Q: A tyrosine sits among alanines on a helix of the target, a glutaredoxin-family arsenate reductase from Flavobacteriaceae. The target sequence is: MGVFSDHNRQITCIYNSEDNRDVQTLAYIKASEKSVHSLDIANVQLTGTQWAELAERLNTRLCNIIDDKAIDKDIEHFDDSDCITILRQNPAALKGAIVFTKTKAKLVENPSKVLEFIDADSENIKKY

The starting minibinder, 64 residues long, is: DEDKIIEKFFEKILQFLPNLVLKTPKVNKKIHQLAKILFLILVRLYQRFQRRVRRRQRRRRRRQ

This is the structural model for those sequences.
Amino acid sequence: MGVFSDHNRQITCIYNSEDNRDVQTLAYIKASEKSVHSLDIANVQLTGTQWAELAERLNTRLCNIIDDKAIDKDIEHFDDSDCITILRQNPAALKGAIVFTKTKAKLVENPSKVLEFIDADSENIKKY
Amino acid sequence: DEDKIIEKFFEKILQFLPNLVLKTPKVNKKIHQLAKILFLILVRLYQRFQRRVRRRQRRRRRRQ
């Protein structure tokens, strides 16, 4: 088990409430009627272990989820410890929202890409 | 290109629907229900569109 809750059919959204794109991503998820667990990194400090878990779920290096233009540094050769320090000190450095379920995870920079997580059940549409 | 125009059209419409869904409970339960239906219908159409775009892109790569 990872360091995040893995409830069945729950969508977890790690986002920055000061980033309008991330707010839109969360709005799409909330409107979908799925169980949503959101963590706002503008107001909540994630541990190094939590950041490492997110990179593992995304199957990428932490430097790849950091926007180097937001932090005026060349981070290509930074190790994970350096990247965790950056993310803990500057949440705005995260490229986008991290959205995951028990079985998949995605870094969502364009909010509309999160719509692939939504299961638009045809039976629900027919009821109306 | 045609795919980009259609994708942009979906994105423009879809971006407003979450706010309609999330804020209407205090106004009218029927309006809230209709907003949810509209949102889900458009999400489904968008997903079908995206599947067609991905199929066309795979066919183009195979012909190259």
């Amino acid at each position: 088990m990872g360091v995040f809750s893995d409830h069945n059919r729950q969508i977890t959204c790690i986002y920055n409430s000061e980033d309008n794109r991330d707010v839109q991503t969360l709005a799409y998820i909330k409107a979908s009627e799925k169980s949503v667990h959101s963590l706002d990194i503008a107001n909540v400090q994630l541990t190094g272990t939590q950041w490492a878990e997110l990179a593992e779920r995304l199957n990428t290096r932490l430097c790849n989820i950091i926007d180097d233009k937001a932090i005026d540094k060349d981070i290509e050769h930074f190790d994970d410890s350096d990247c965790i320090t950056i993310l803990r000190q500057n949440p705005a450095a995260l490229k986008g929202a991290i959205v995951f379920t028990k079985t998949k995870a995605k870094l969502v920079e364009n909010p509309s890409k999160v719509l692939e997580f939504i299961d638009a059940d045809s039976e629900n549409i027919k009821k109306y | 290109d045609e795919d980009k125009i259609i994708e942009k059209f979906f994105e423009k419409i879809l971006q407003f629907l979450p706010n309609l869904v999330l804020k209407t409970p205090k106004v009218n339960k029927k309006i809230h229900q209709l907003a949810k239906i509209l949102f889900l219908i458009l999400v489904r159409l968008y997903q079908r569109f995206q599947r067609r775009v991905r199929r066309r892109q795979r066919r183009r790569r195979r012909r190259q």

How does it meet that tyrosine?

A: Binder L14 and P18 on helix 1 and F39 on helix 2 gather around it, at target Y28. Helix 2 also covers target L115 and I118, with salt bridges toward either end. All structures and binding outcomes here are computed predictions, not measurements.

Q: What happens with Q15H, L22Y and I37L?

A: This candidate is predicted to bind worse. Binder H15 engages target Q24 but gives up the backbone hydrogen bond with Y28, while the other substituted positions keep their partners. Binder L14 also leaves target Y28, and Y46 loses its hydrogen bond to target S112. A looser hold on Y28 may contribute, but no single substitution can be blamed.

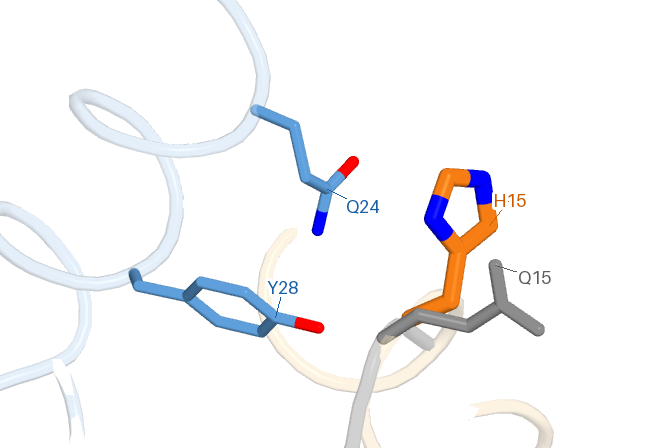
Q15H is shown near target Q24 and Y28, with the old side chain gray, the new one orange and target residues blue. Each close-up shows one of several predicted models, with close polar atoms joined by dashes; the text follows the consensus of the predictions, so the two can differ.

Q: And Q15K with P18M, both on helix 1?

A: Predicted binding is reduced. In the parent, Q15 hydrogen-bonds with target Q24 and Y28, and P18 rests against target A27, Y28 and A31. The candidate cannot be placed reliably, so its contacts offer no explanation.

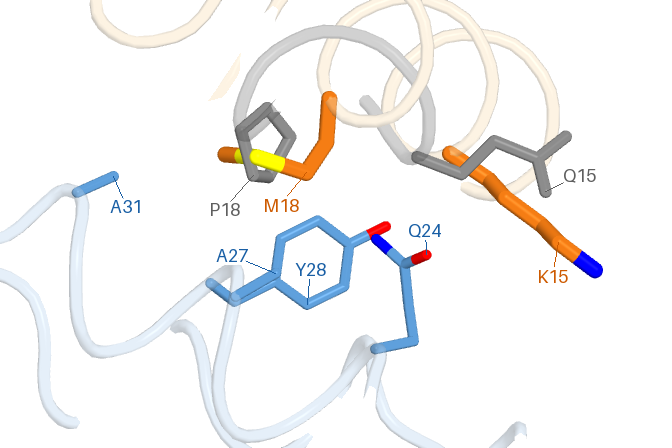
Q15K and P18M appear with target Q24, A27, Y28 and A31.

Q: What does Y46M do on helix 2?

A: It brings a large predicted loss. The parent's tyrosine lies against target S112 and L115 and hydrogen-bonds to the serine. Methionine has neither ring nor hydroxyl, which may be why no dependable binding arrangement emerges.

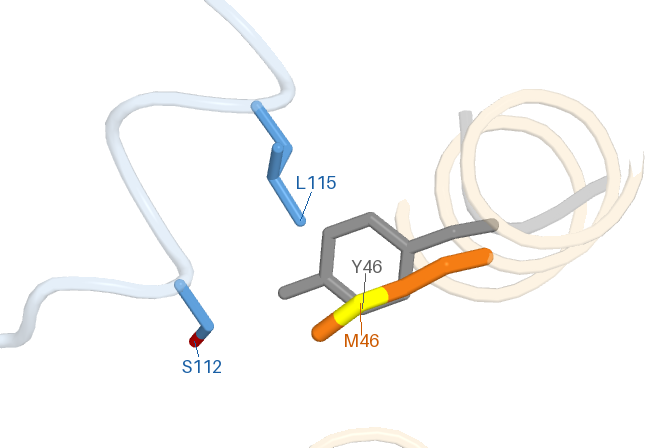
Y46M is shown beside target S112 and L115.

Q: How about Q33R, I37R and Q47N on that helix?

A: Predicted binding is essentially unchanged, so the parent stays. Neither arginine keeps its predecessor's contact with target Y128, and binder Q15 loses its bond to target Q24. Binder N47 still bonds to the backbone of target L115, trades I118 for D119 and touches E116. These changes may cancel out.

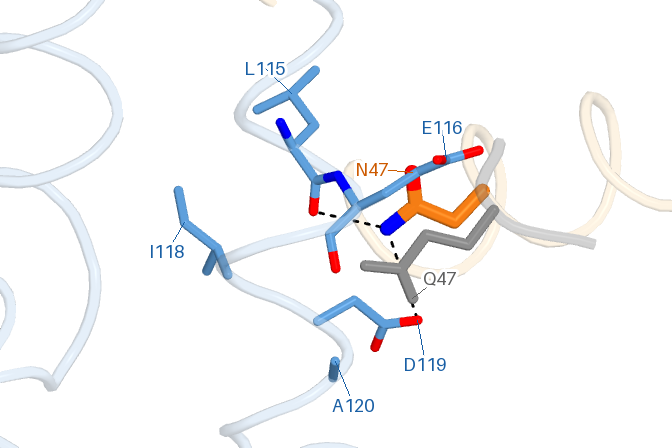
Q47N appears among target L115, E116, I118 and D119.

Q: What about Y46S?

A: Predicted affinity decreases sharply, and the binder's placement is uncertain. Serine has a hydroxyl but probably cannot reach target S112 or cover L115. Together with the methionine result, this suggests that the site suits tyrosine's combination of a broad ring and a polar tip.

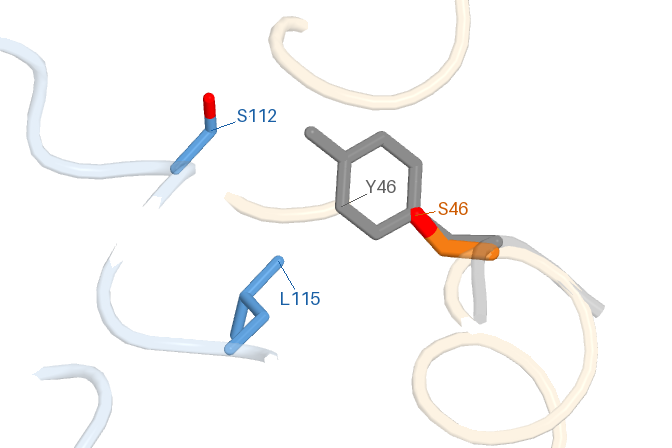
Y46S is overlaid on the parent's pose beside target S112 and L115.

Q: And F39L, in helix 2?

A: The candidate is predicted to bind far worse. Binder F39 nestles against target Y28, A31 and I118, whereas the leucine version has no trustworthy pose. Hydrophobicity alone seems insufficient; the ring's size and flat shape probably matter.

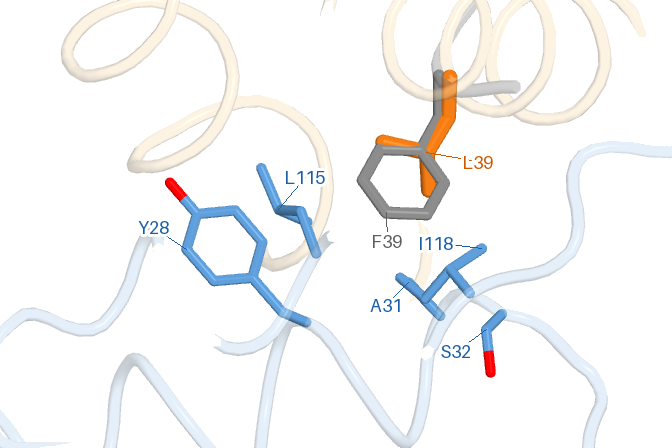
F39L is overlaid on the parent's pose near target Y28, A31 and I118.

Q: What does P18M do alone?

A: Predicted affinity increases, and this candidate becomes the parent. M18 meets the same target residues as proline: A27, Y28 and A31. Binder L14 gains target L115 and L22 gains target A31, although Q15's bond to target Q24 and F39's contact with target I118 disappear. Methionine may fill this nonpolar patch better, and it restores the helical backbone hydrogen bond donor that proline lacks. The earlier paired loss now points to Q15K, at least alongside M18.

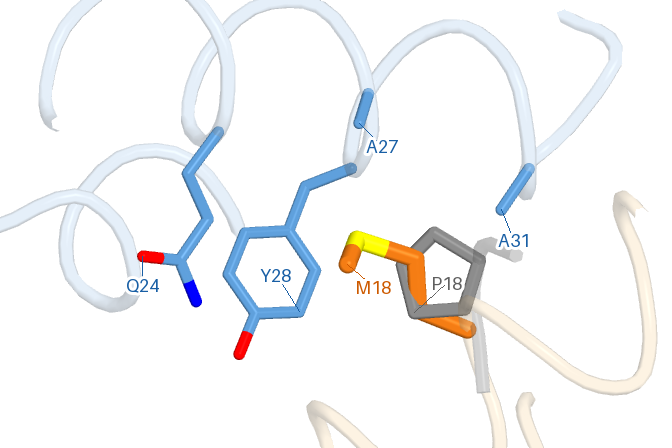
P18M is shown against target A27, Y28 and A31.

Q: How do K26R, in the loop, and K36I, on helix 2, fare?

A: They give a large predicted loss. Both parent lysines form salt bridges with target E33, and the candidate has no well-defined placement. Isoleucine cannot pair with a carboxylate, making it the likelier cause, though the substitutions are not separated.

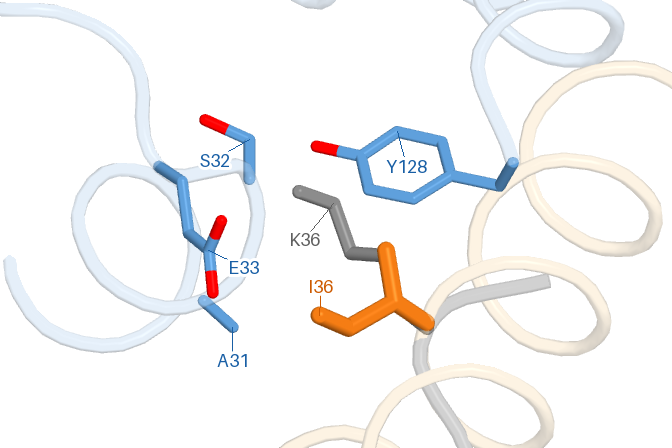
K36I is overlaid on the parent's pose near target S32 and E33.

Q: What about L22W, F39W and R44Y?

A: Predicted binding is greatly reduced. In the parent, L22 touches target A27, K30 and A31, F39 touches target Y28, A31 and S32, and R44 touches target A120 and S122. Larger rings may crowd the surface around A31, but without a reliable pose that remains a guess.

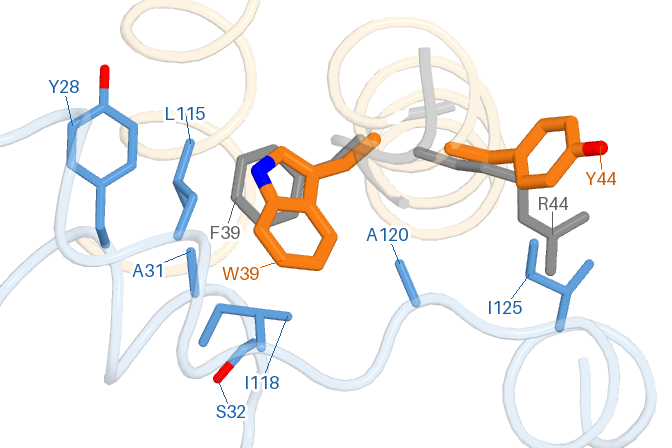
F39W and R44Y are overlaid on the parent's pose near target Y28, A31, A120 and I125.

Q: And Q15F with K36R?

A: The pair is predicted to bind better, and both are carried forward. Binder F15 still leans on target Q24 and adds a backbone hydrogen bond with Y28. Binder R36 preserves lysine's packing and salt bridge with target E33. The visible change is at position 15, but either substitution could be responsible.

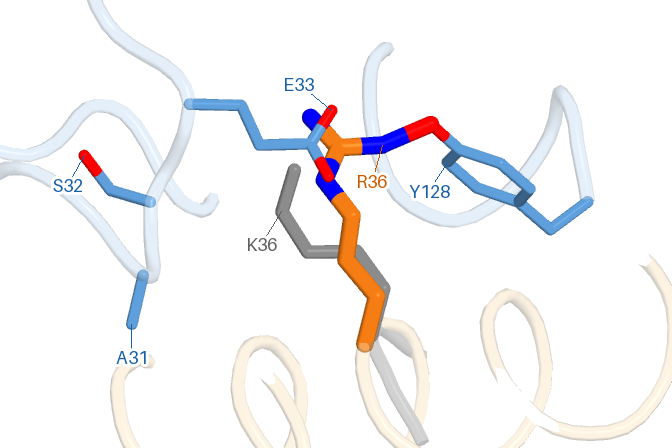
K36R appears beside target A31, S32 and E33.

Q: What does P25K do at the end of helix 1?

A: It yields a predicted gain and joins the parent. Neither residue touches the target consistently, so contacts do not explain this. Replacing proline might ease the local backbone geometry.

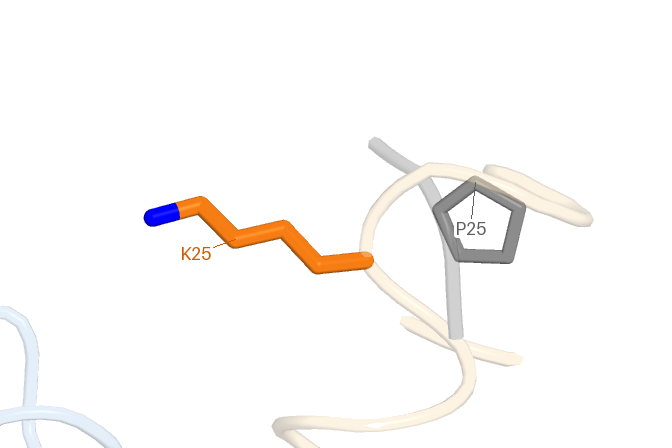
P25K is shown with no target residue close enough to draw.

Q: And L14N, earlier in that helix?

A: Predicted affinity decreases steeply. Binder L14 spans target Y28 and L115, while asparagine reaches only L115. A polar amide probably makes a poor bridge between these hydrophobic side chains. New interactions from binder Q50 and R54 to target E116 do not compensate.

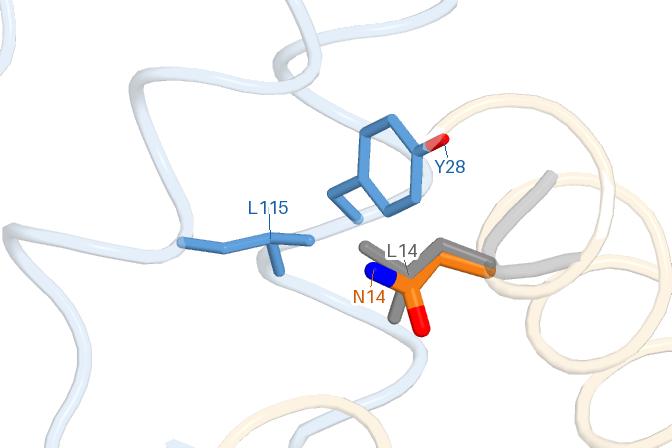
L14N appears with target Y28 and L115.

Q: What follows from N19T, Q47N and Q50M?

A: Predicted binding is improved, making this the new parent. Binder position 19 still has no lasting contact, and position 50 still only grazes target K113. N47 keeps the backbone bond to target L115, drops the one to I118 and settles against D119. Binder R51 gains a salt bridge with target D119, while V43 leaves target A120. Engaging D119 may help, but Q47N also appeared in a neutral candidate and cannot take sole credit.

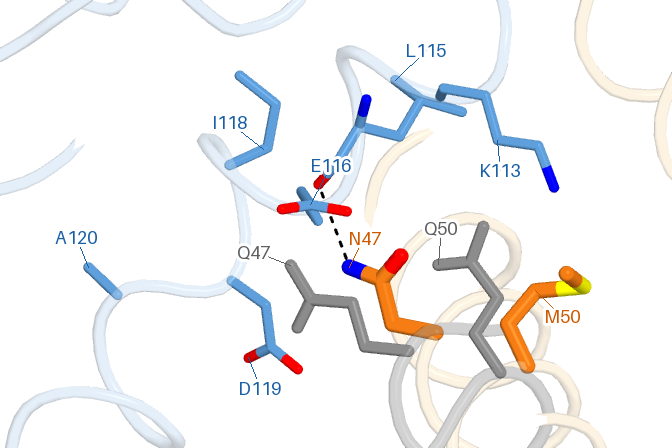
Q47N and Q50M are shown near target K113, L115, I118 and D119.

Q: How does N47D compare?

A: It is predicted to bind much worse. Aspartate resembles asparagine in shape, but its side chain cannot donate the hydrogen bond to target L115, and it puts negative charge beside target E116 and D119. Binder R51's salt bridge goes, as does the packing of V43 and Y46 on target I118 and L115, respectively. Repulsion and the missing donor are plausible causes.

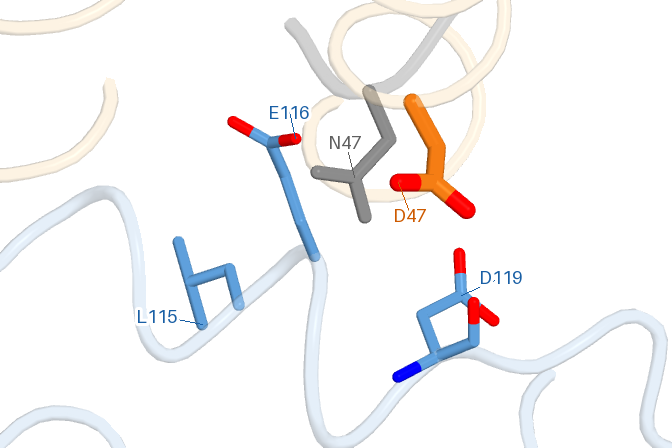
N47D appears beside target L115, E116 and D119.

Q: What about V21Y, F39Y and R44Y?

A: The result is a large predicted loss. Binder Y21 and Y39 retain the old packing and add hydrogen bonds, the former to target E33, the latter to target S32 and the Y28 backbone. Position 44 stays unengaged. However, binder L14 and L22 lose target Y28 and K30, respectively, suggesting that extra bulk disturbs neighboring packing.

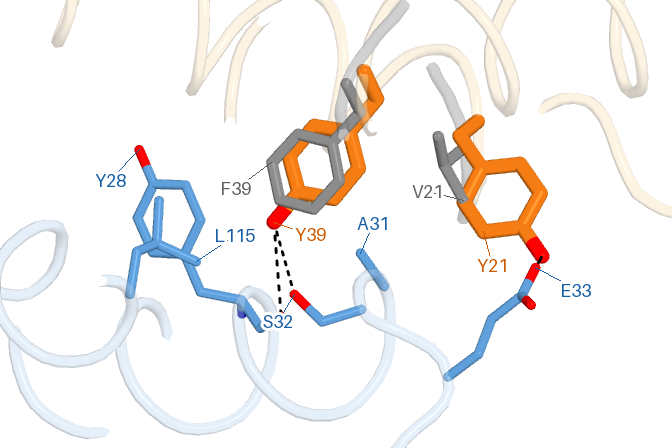
V21Y and F39Y are shown with target Y28, A31, S32 and E33.

Q: And F15Y with N47Y?

A: Predicted binding is strongly reduced. Binder Y15 keeps phenylalanine's contacts, but Y47 rests on target E116 instead of engaging L115 and D119. Binder L14, V43 and R51 also lose target Y28, I118 and D119, respectively. Position 47 looks the likelier cause, though it is not isolated.

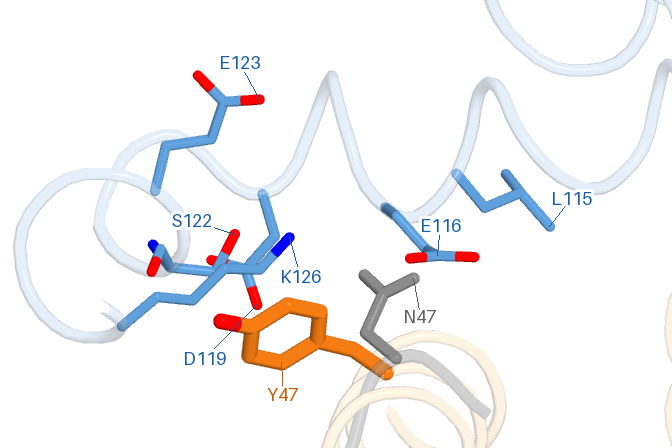
N47Y appears near target L115, E116 and D119.

Q: Which design comes out best overall?

A: The one carrying Q15F, P18M, N19T, P25K, K36R, Q47N and Q50M. It is predicted to bind far better than the start, with a confidently modelled interface. Its sequence is: DEDKIIEKFFEKILFFLMTLVLKTKKVNKKIHQLARILFLILVRLYNRFMRRVRRRQRRRRRRQ

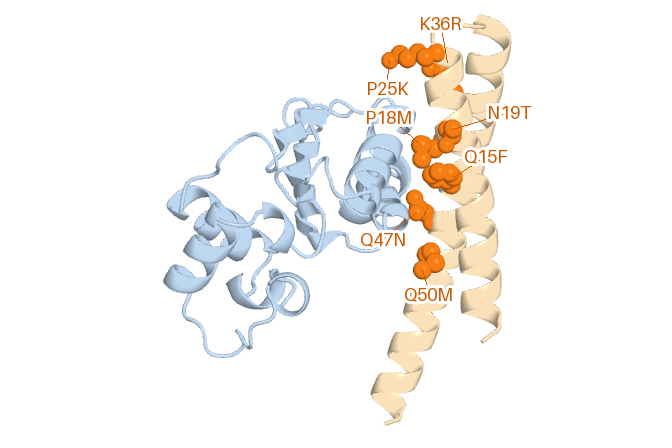
The final complex shows the target in pale blue and the binder in pale orange, with substituted side chains as orange spheres.

Q: What does this target want from a binder?

A: The predictions favor hydrophobic cover around target Y28 and A31, with leucine at binder position 14, methionine at 18 and phenylalanine at 39, flanked by F15, V21 and L22. They favor binder Y46 against target S112 and L115, with V43 packing nearby, and a neutral amide at 47 bonding to the target backbone. Positive side chains at binder 36 and 51 complement target E33 and D119, though their individual worth is less certain.

They disfavor asparagine at 14, losing the ring at 39 or 46, and negative charge at 47. Combined substitutions also caution against lysine at 15, removing the charge at 36, and bulkier rings at 21, 22, 39 or 47. Extra hydrogen bonds do not appear to repay lost packing on target Y28.